Researcher: The target is a gamma-glutamylcyclotransferase family protein from Spirurina, possibly a single domain of it: MPNGTKGKIARMALVFVYGTLKRGEPNASVMTDLVTGMQRFAGTGRTVNAYPLIIASKYNIPFCLNKCGIGNRIRGELYEVDDQKLEILDKFEGHPTFYRRQSEEVEMDDGTVVTAWIYLLPKWTPNLLQNSTDYLESYNSNGPHNRPYVERENCQCLDDL

The starting binder is a nanobody, numbered sequentially rather than by an antibody scheme: QVQLQESGGGLVQAGGSLRLSCVASGRTIRNDLVVWFRQAPGKERKFVAAIFGEGTVYAESVKGRFTISRDNAKNTVHLQMNSLKPEDTAVYYCHSIELGTGKVYWGKGTQVTVSS

Where do they meet?

Modeller: The nanobody's CDR3 runs along target residues P26 to D33 and reaches toward E151 and E153. Its CDR2 lies against the target helix bearing E87, I88, K91 and F92, while framework residues F37, R45 and F47 gather around the target's V35. All structures and effects on binding here are computed predictions, not laboratory measurements.

Researcher: What does the swap I97M in CDR3 do?

Modeller: It is predicted to destabilize the complex severely. The binder's I97 rests against target D33, but with methionine no reliable binding arrangement emerges. A longer, unbranched chain may fit poorly here.

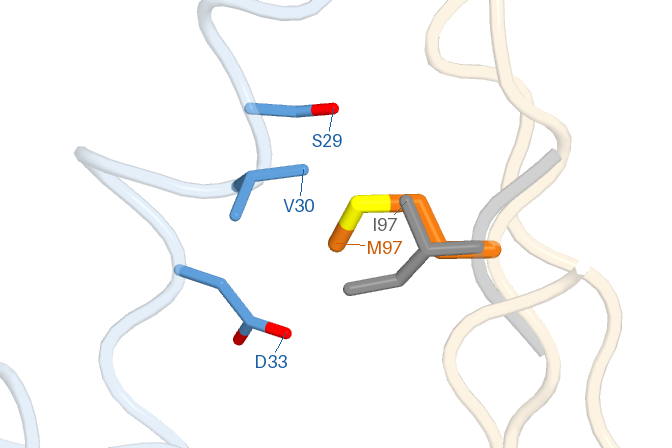
I97M beside target S29, V30 and D33, with the old side chain gray, the new one orange and target residues blue. These views use one predicted model apiece and draw its polar contacts as dashes; the description keeps to bonds found in a majority of the models.

Researcher: And an aromatic ring at that position, I97F?

Modeller: Predicted affinity falls sharply. Again the nanobody has no dependable placement, so there are no new contacts to interpret. The space beside target D33 may be too tight for a ring.

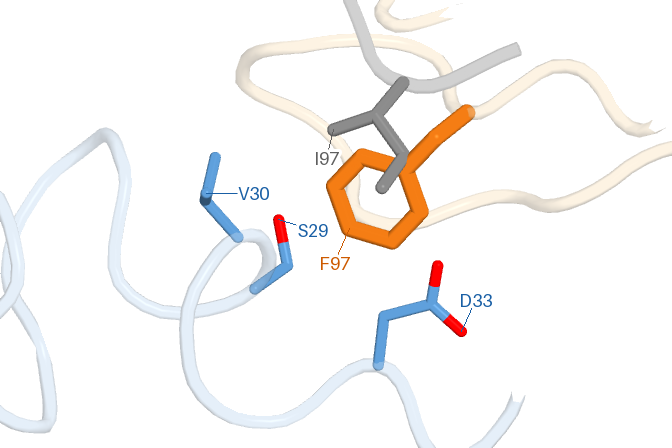
I97F near target S29, V30 and D33.

Researcher: How does G53R in CDR2 fare?

Modeller: It ranks higher and becomes the running best. Glycine had no consistent contact, whereas arginine lies against target Q156. Binder L33 also gains packing on target V30, and binder L99 on target N27. The added contacts seem to outweigh having the new positive charge near the target's R152.

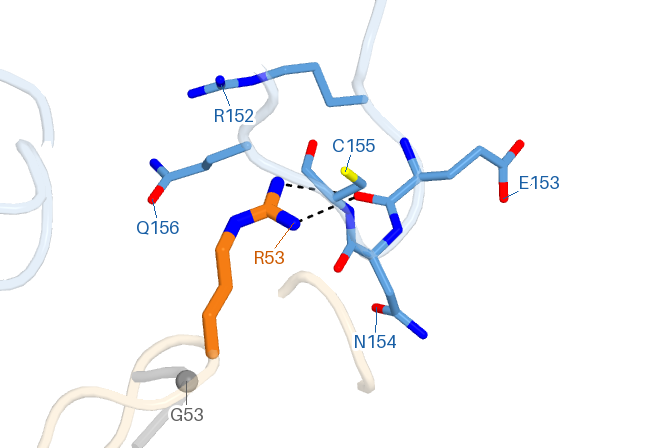
G53R with target residues R152 through Q156.

Researcher: With R53 in place, what about T28S in CDR1?

Modeller: This swap is predicted to boost binding, so it joins the running best. It removes a methyl group and keeps the hydroxyl. Neither residue steadily touches the target, and the contacts leave the gain unexplained.

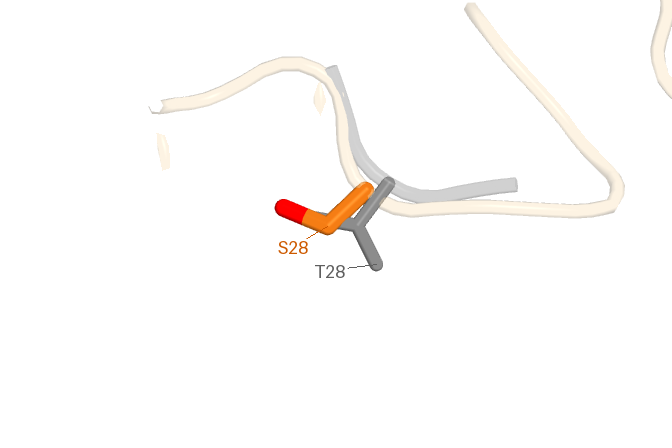
T28S, with no target residue near enough to draw.

Researcher: What happens with F52L in CDR2?

Modeller: Predicted affinity is essentially unchanged, and F52 stays. Leucine sits against target F92 just as phenylalanine does, suggesting that this hydrophobic contact does not require a ring on the binder.

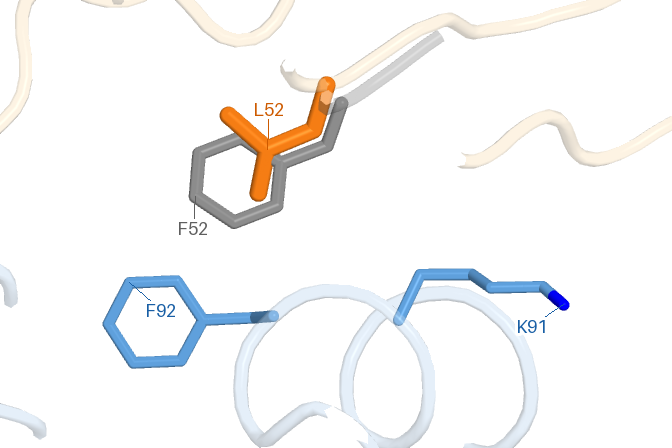
F52L next to target K91 and F92.

Researcher: Back in CDR3, what does I97R give?

Modeller: The candidate ranks far lower. Isoleucine was nestled against target S29 and D33. Arginine might seem a natural partner for that aspartate, but the nanobody docks differently: R97 hydrogen-bonds to target S132 and the backbone of L129 and T133, and leans on Y135. All three replacements reach farther than isoleucine, so its compact, branched shape probably matters.

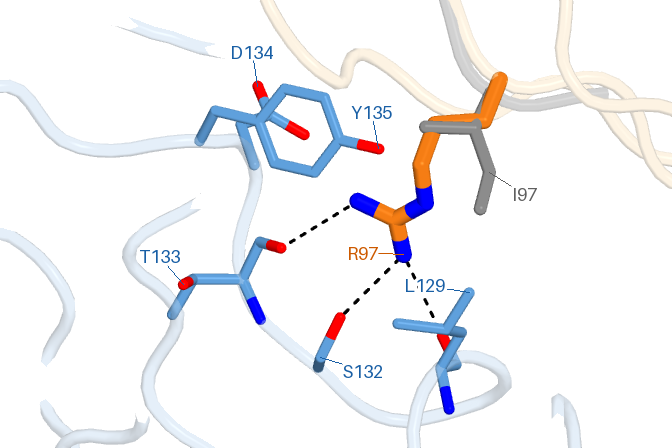
I97R near target L129 and S132 through Y135, with the old binder overlaid on the new pose.

Researcher: How about V57Y in CDR2?

Modeller: That is predicted to diminish binding greatly. Valine fits against E87, I88 and K91 on the target helix, and tyrosine leaves the complex without a trustworthy arrangement. Its bulky ring plausibly crowds the helix.

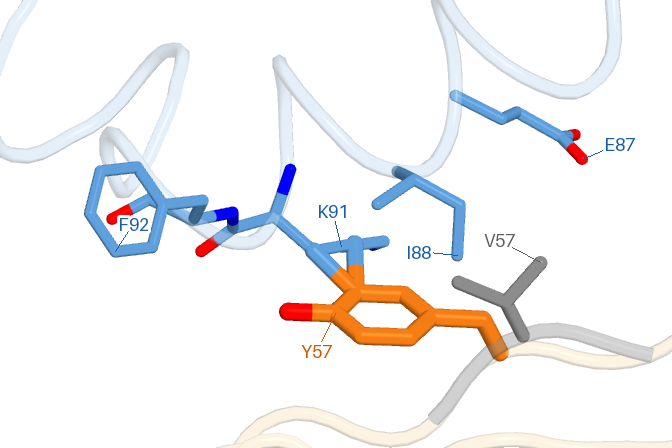
V57Y facing target E87, I88, K91 and F92.

Researcher: What is the effect of R30S in CDR1?

Modeller: It ranks about level with the running best, which keeps R30. Arginine only grazes target E153 and N154, while serine forms a hydrogen bond to N154. At an exposed edge, such a bond may be worth little more than the bonds to water it replaces.

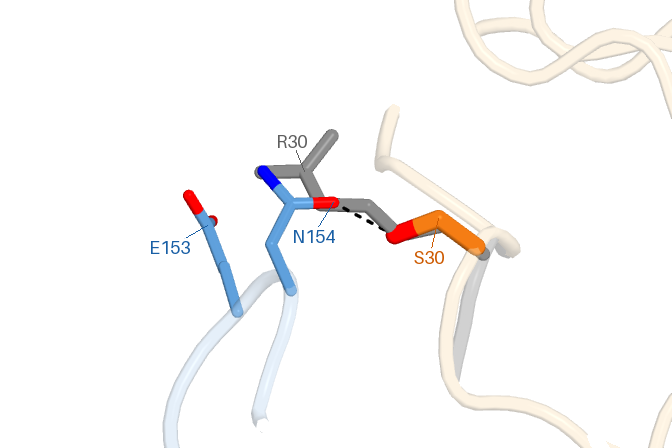
R30S near target E153 and N154.

Researcher: And G100S, within CDR3?

Modeller: Predicted affinity falls steeply. The glycine's backbone hydrogen-bonds to target N27, and with serine no convincing complex forms. Glycine permits close approaches and backbone angles that other residues resist, and the loop may depend on either.

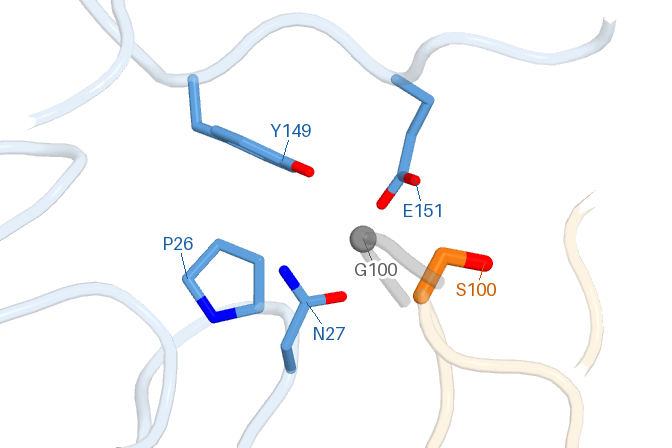
G100S among target P26, N27, Y149 and E151.

Researcher: What about the same exchange two residues along, G102S?

Modeller: It is predicted to stabilize the complex and is carried forward. Glycine already used its backbone to hydrogen-bond with the backbone of target P26 and with S29. Serine keeps both links, and its hydroxyl adds bonds to the backbone of target P26, A28 and S29. Binder T101 also gains a backbone bond with P26. A small polar group appears well suited to this run of available target backbone.

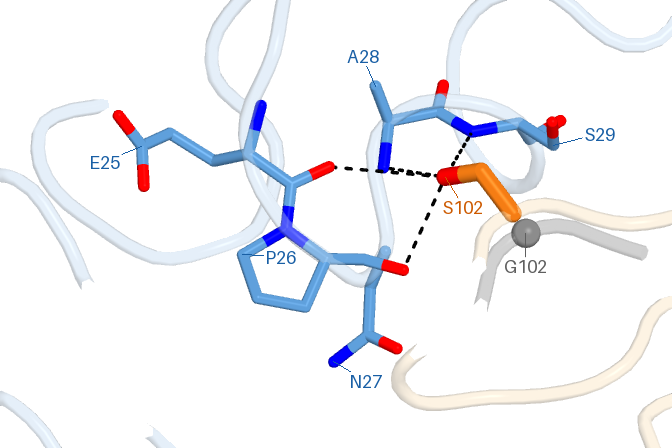
G102S alongside target residues E25 through S29.

Researcher: The running best now has S28, R53 and S102. How does F52Q compare?

Modeller: It ranks lower. Where phenylalanine packed against target F92, glutamine merely brushes K91 and F92. A polar amide is probably a poor cover for that hydrophobic surface.

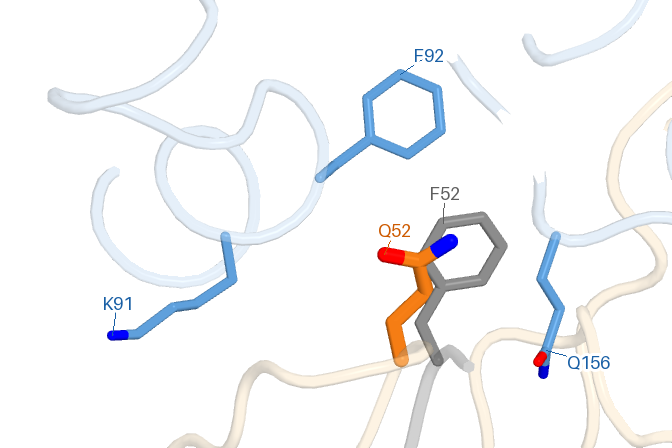
F52Q with target K91, F92 and Q156.

Researcher: What does a negative charge in CDR3 do, with L99E?

Modeller: It is predicted to diminish binding. Leucine lay against target N27 and F92. Glutamate instead makes a salt bridge with target R152 and both hydrogen-bonds to and rests on Y149, while binder T101 picks up target E151. However, binder H95 and W106 lose contact with target V35, and binder G100 loses a backbone bond it had with target P26. The new polar links apparently cannot repay those losses.

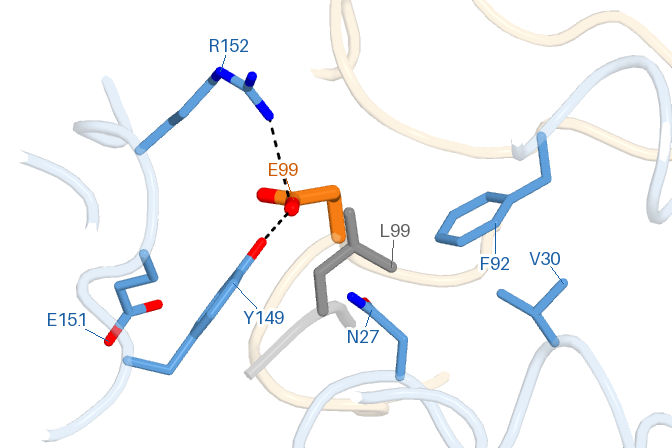
L99E surrounded by target N27, V30, F92, Y149, E151 and R152.

Researcher: And Y58F in CDR2?

Modeller: Predicted affinity holds steady, and Y58 remains. Either ring only skims target Q84, so the tyrosine hydroxyl seems to contribute little.

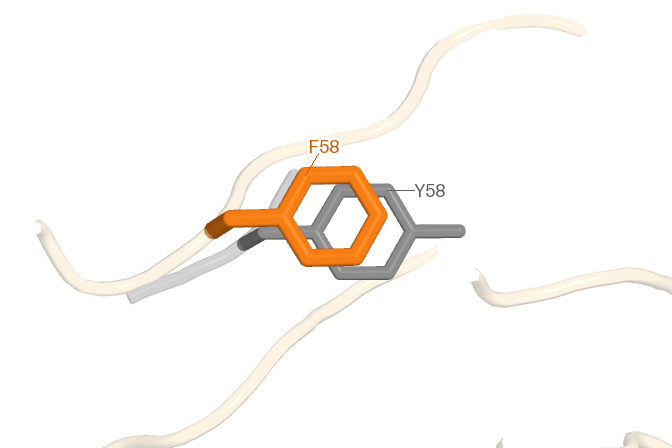
Y58F, with no target residue within drawing range.

Researcher: How does F52H turn out?

Modeller: Predicted affinity falls. Histidine still sits against target F92, so the contacts alone do not explain the drop. Taken with leucine and glutamine, it suggests that a hydrophobic side chain counts for more here than an aromatic one.

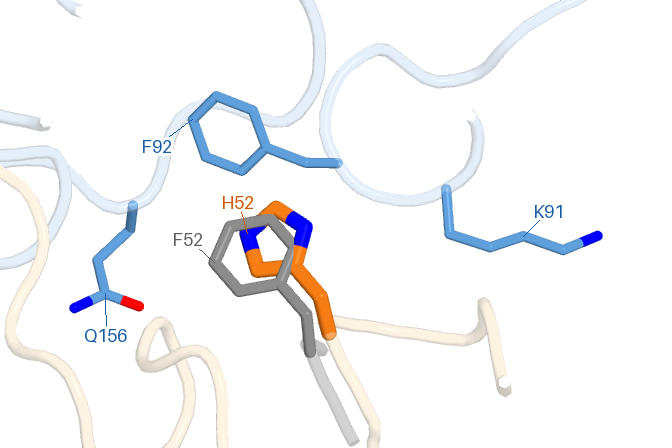
F52H close to target K91, F92 and Q156.

Researcher: What about F52L again, now that S102 is present?

Modeller: The ranking hardly moves, and F52 is retained. Leucine preserves the contact with target F92. Binder N31 loses its hydrogen bond to the backbone of target R152, and binder L33 and L99 slip off target V30 and N27 respectively, at no clear predicted cost.

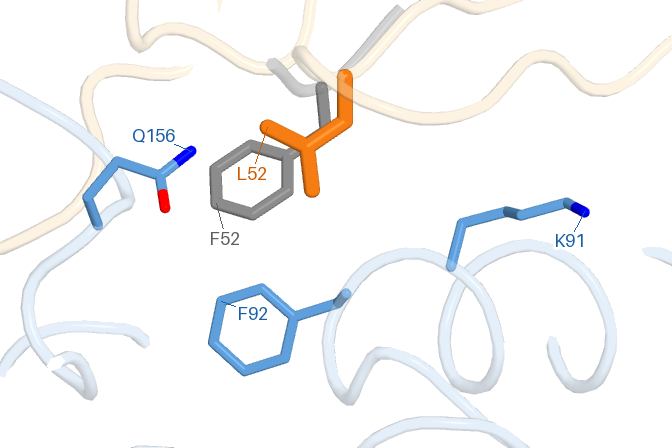
F52L beside target K91, F92 and Q156.

Researcher: What comes of V35G in the binder's CDR1?

Modeller: It is predicted to destabilize the complex substantially. Valine packed against target T36, and glycine makes no lasting contact. Binder F47 also loses target T36 and I88, and binder V57 loses target K91, although binder S102 gains a hydrogen bond to target S29. The valine probably supports the neighboring packing as well as making its own.

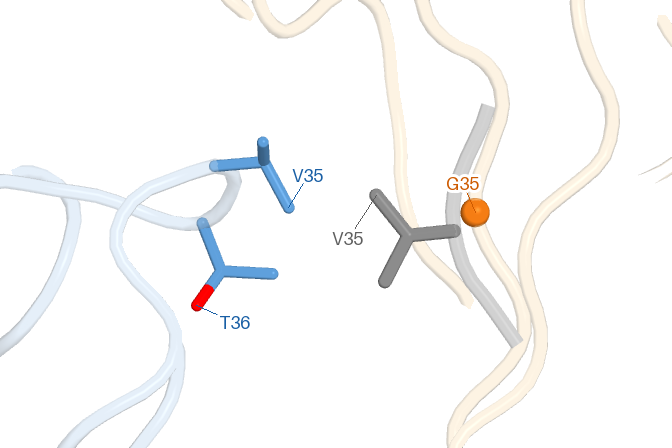
The binder's V35G opposite the target's V35 and T36.

Researcher: And G100A in CDR3?

Modeller: It ranks much lower. Glycine's backbone bonds to target P26 and N27, whereas the alanine candidate has no credible docked position. Since alanine and serine fare alike, even one side-chain carbon seems too much here.

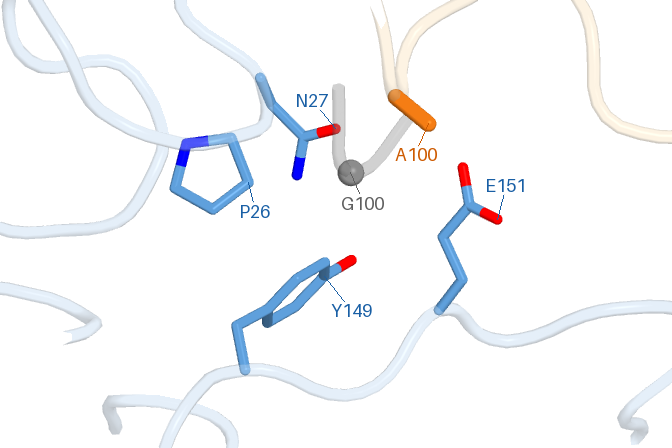
G100A near target P26, N27, Y149 and E151.

Researcher: How does R30S do on the current running best?

Modeller: Predicted binding is about the same, so the swap is not kept. Arginine now has no regular target contact, and serine again hydrogen-bonds to target N154 without an evident benefit.

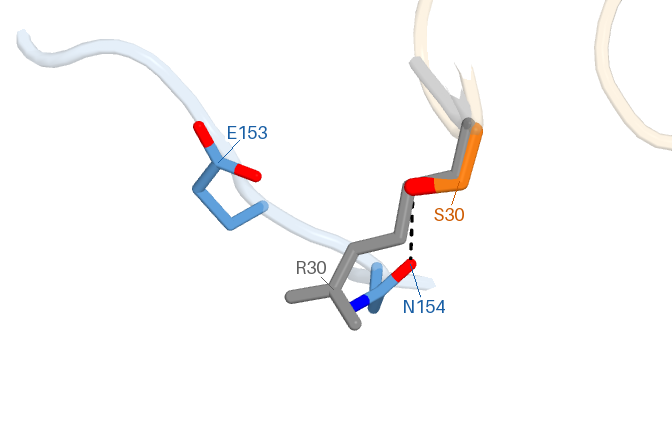
R30S adjacent to target E153 and N154.

Researcher: Which design comes out best overall?

Modeller: The one combining T28S, G53R and G102S. It ranks far higher than the start, and its interface is predicted with confidence.

Its sequence is: QVQLQESGGGLVQAGGSLRLSCVASGRSIRNDLVVWFRQAPGKERKFVAAIFREGTVYAESVKGRFTISRDNAKNTVHLQMNSLKPEDTAVYYCHSIELGTSKVYWGKGTQVTVSS

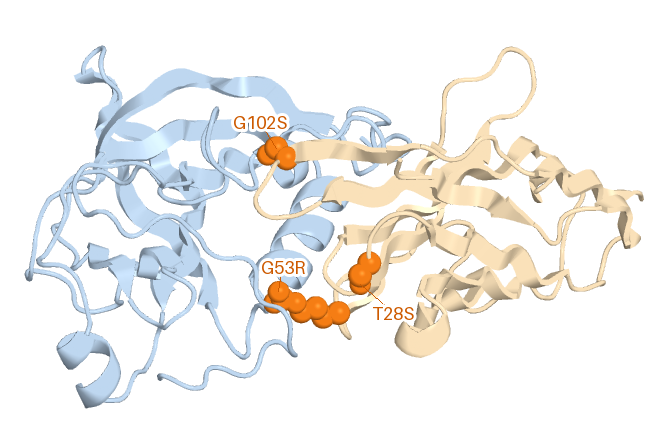
The final complex, with the target pale blue, the binder pale orange and side chains that differ from the start as orange spheres.

Researcher: So what does this target want from a binder?

Modeller: The predictions favor a CDR3 that closely follows the target from P26 to D33. That means compact, branched isoleucine at binder position 97, leucine at 99 against target N27 and F92, glycine at 100, and serine at 102 bonding to the target backbone.

They also favor hydrophobic packing nearby: valine at binder position 35 against target T36, valine at 57 against the helix, and phenylalanine or leucine at 52 against target F92. Binder F37, R45, F47, H95 and W106 surround target V35, though no swap tests them. Arginine at binder position 53 helps, reaching target Q156, and so does serine at 28, for unclear reasons. Positions 30 and 58 tolerate the swaps tried.

The predictions argue against longer side chains at binder position 97, a large ring at 57, any side chain at 100, removing the valine at 35, and polar replacements at 52 or 99. An extra hydrogen bond or salt bridge does not by itself raise predicted affinity, especially when it costs existing packing.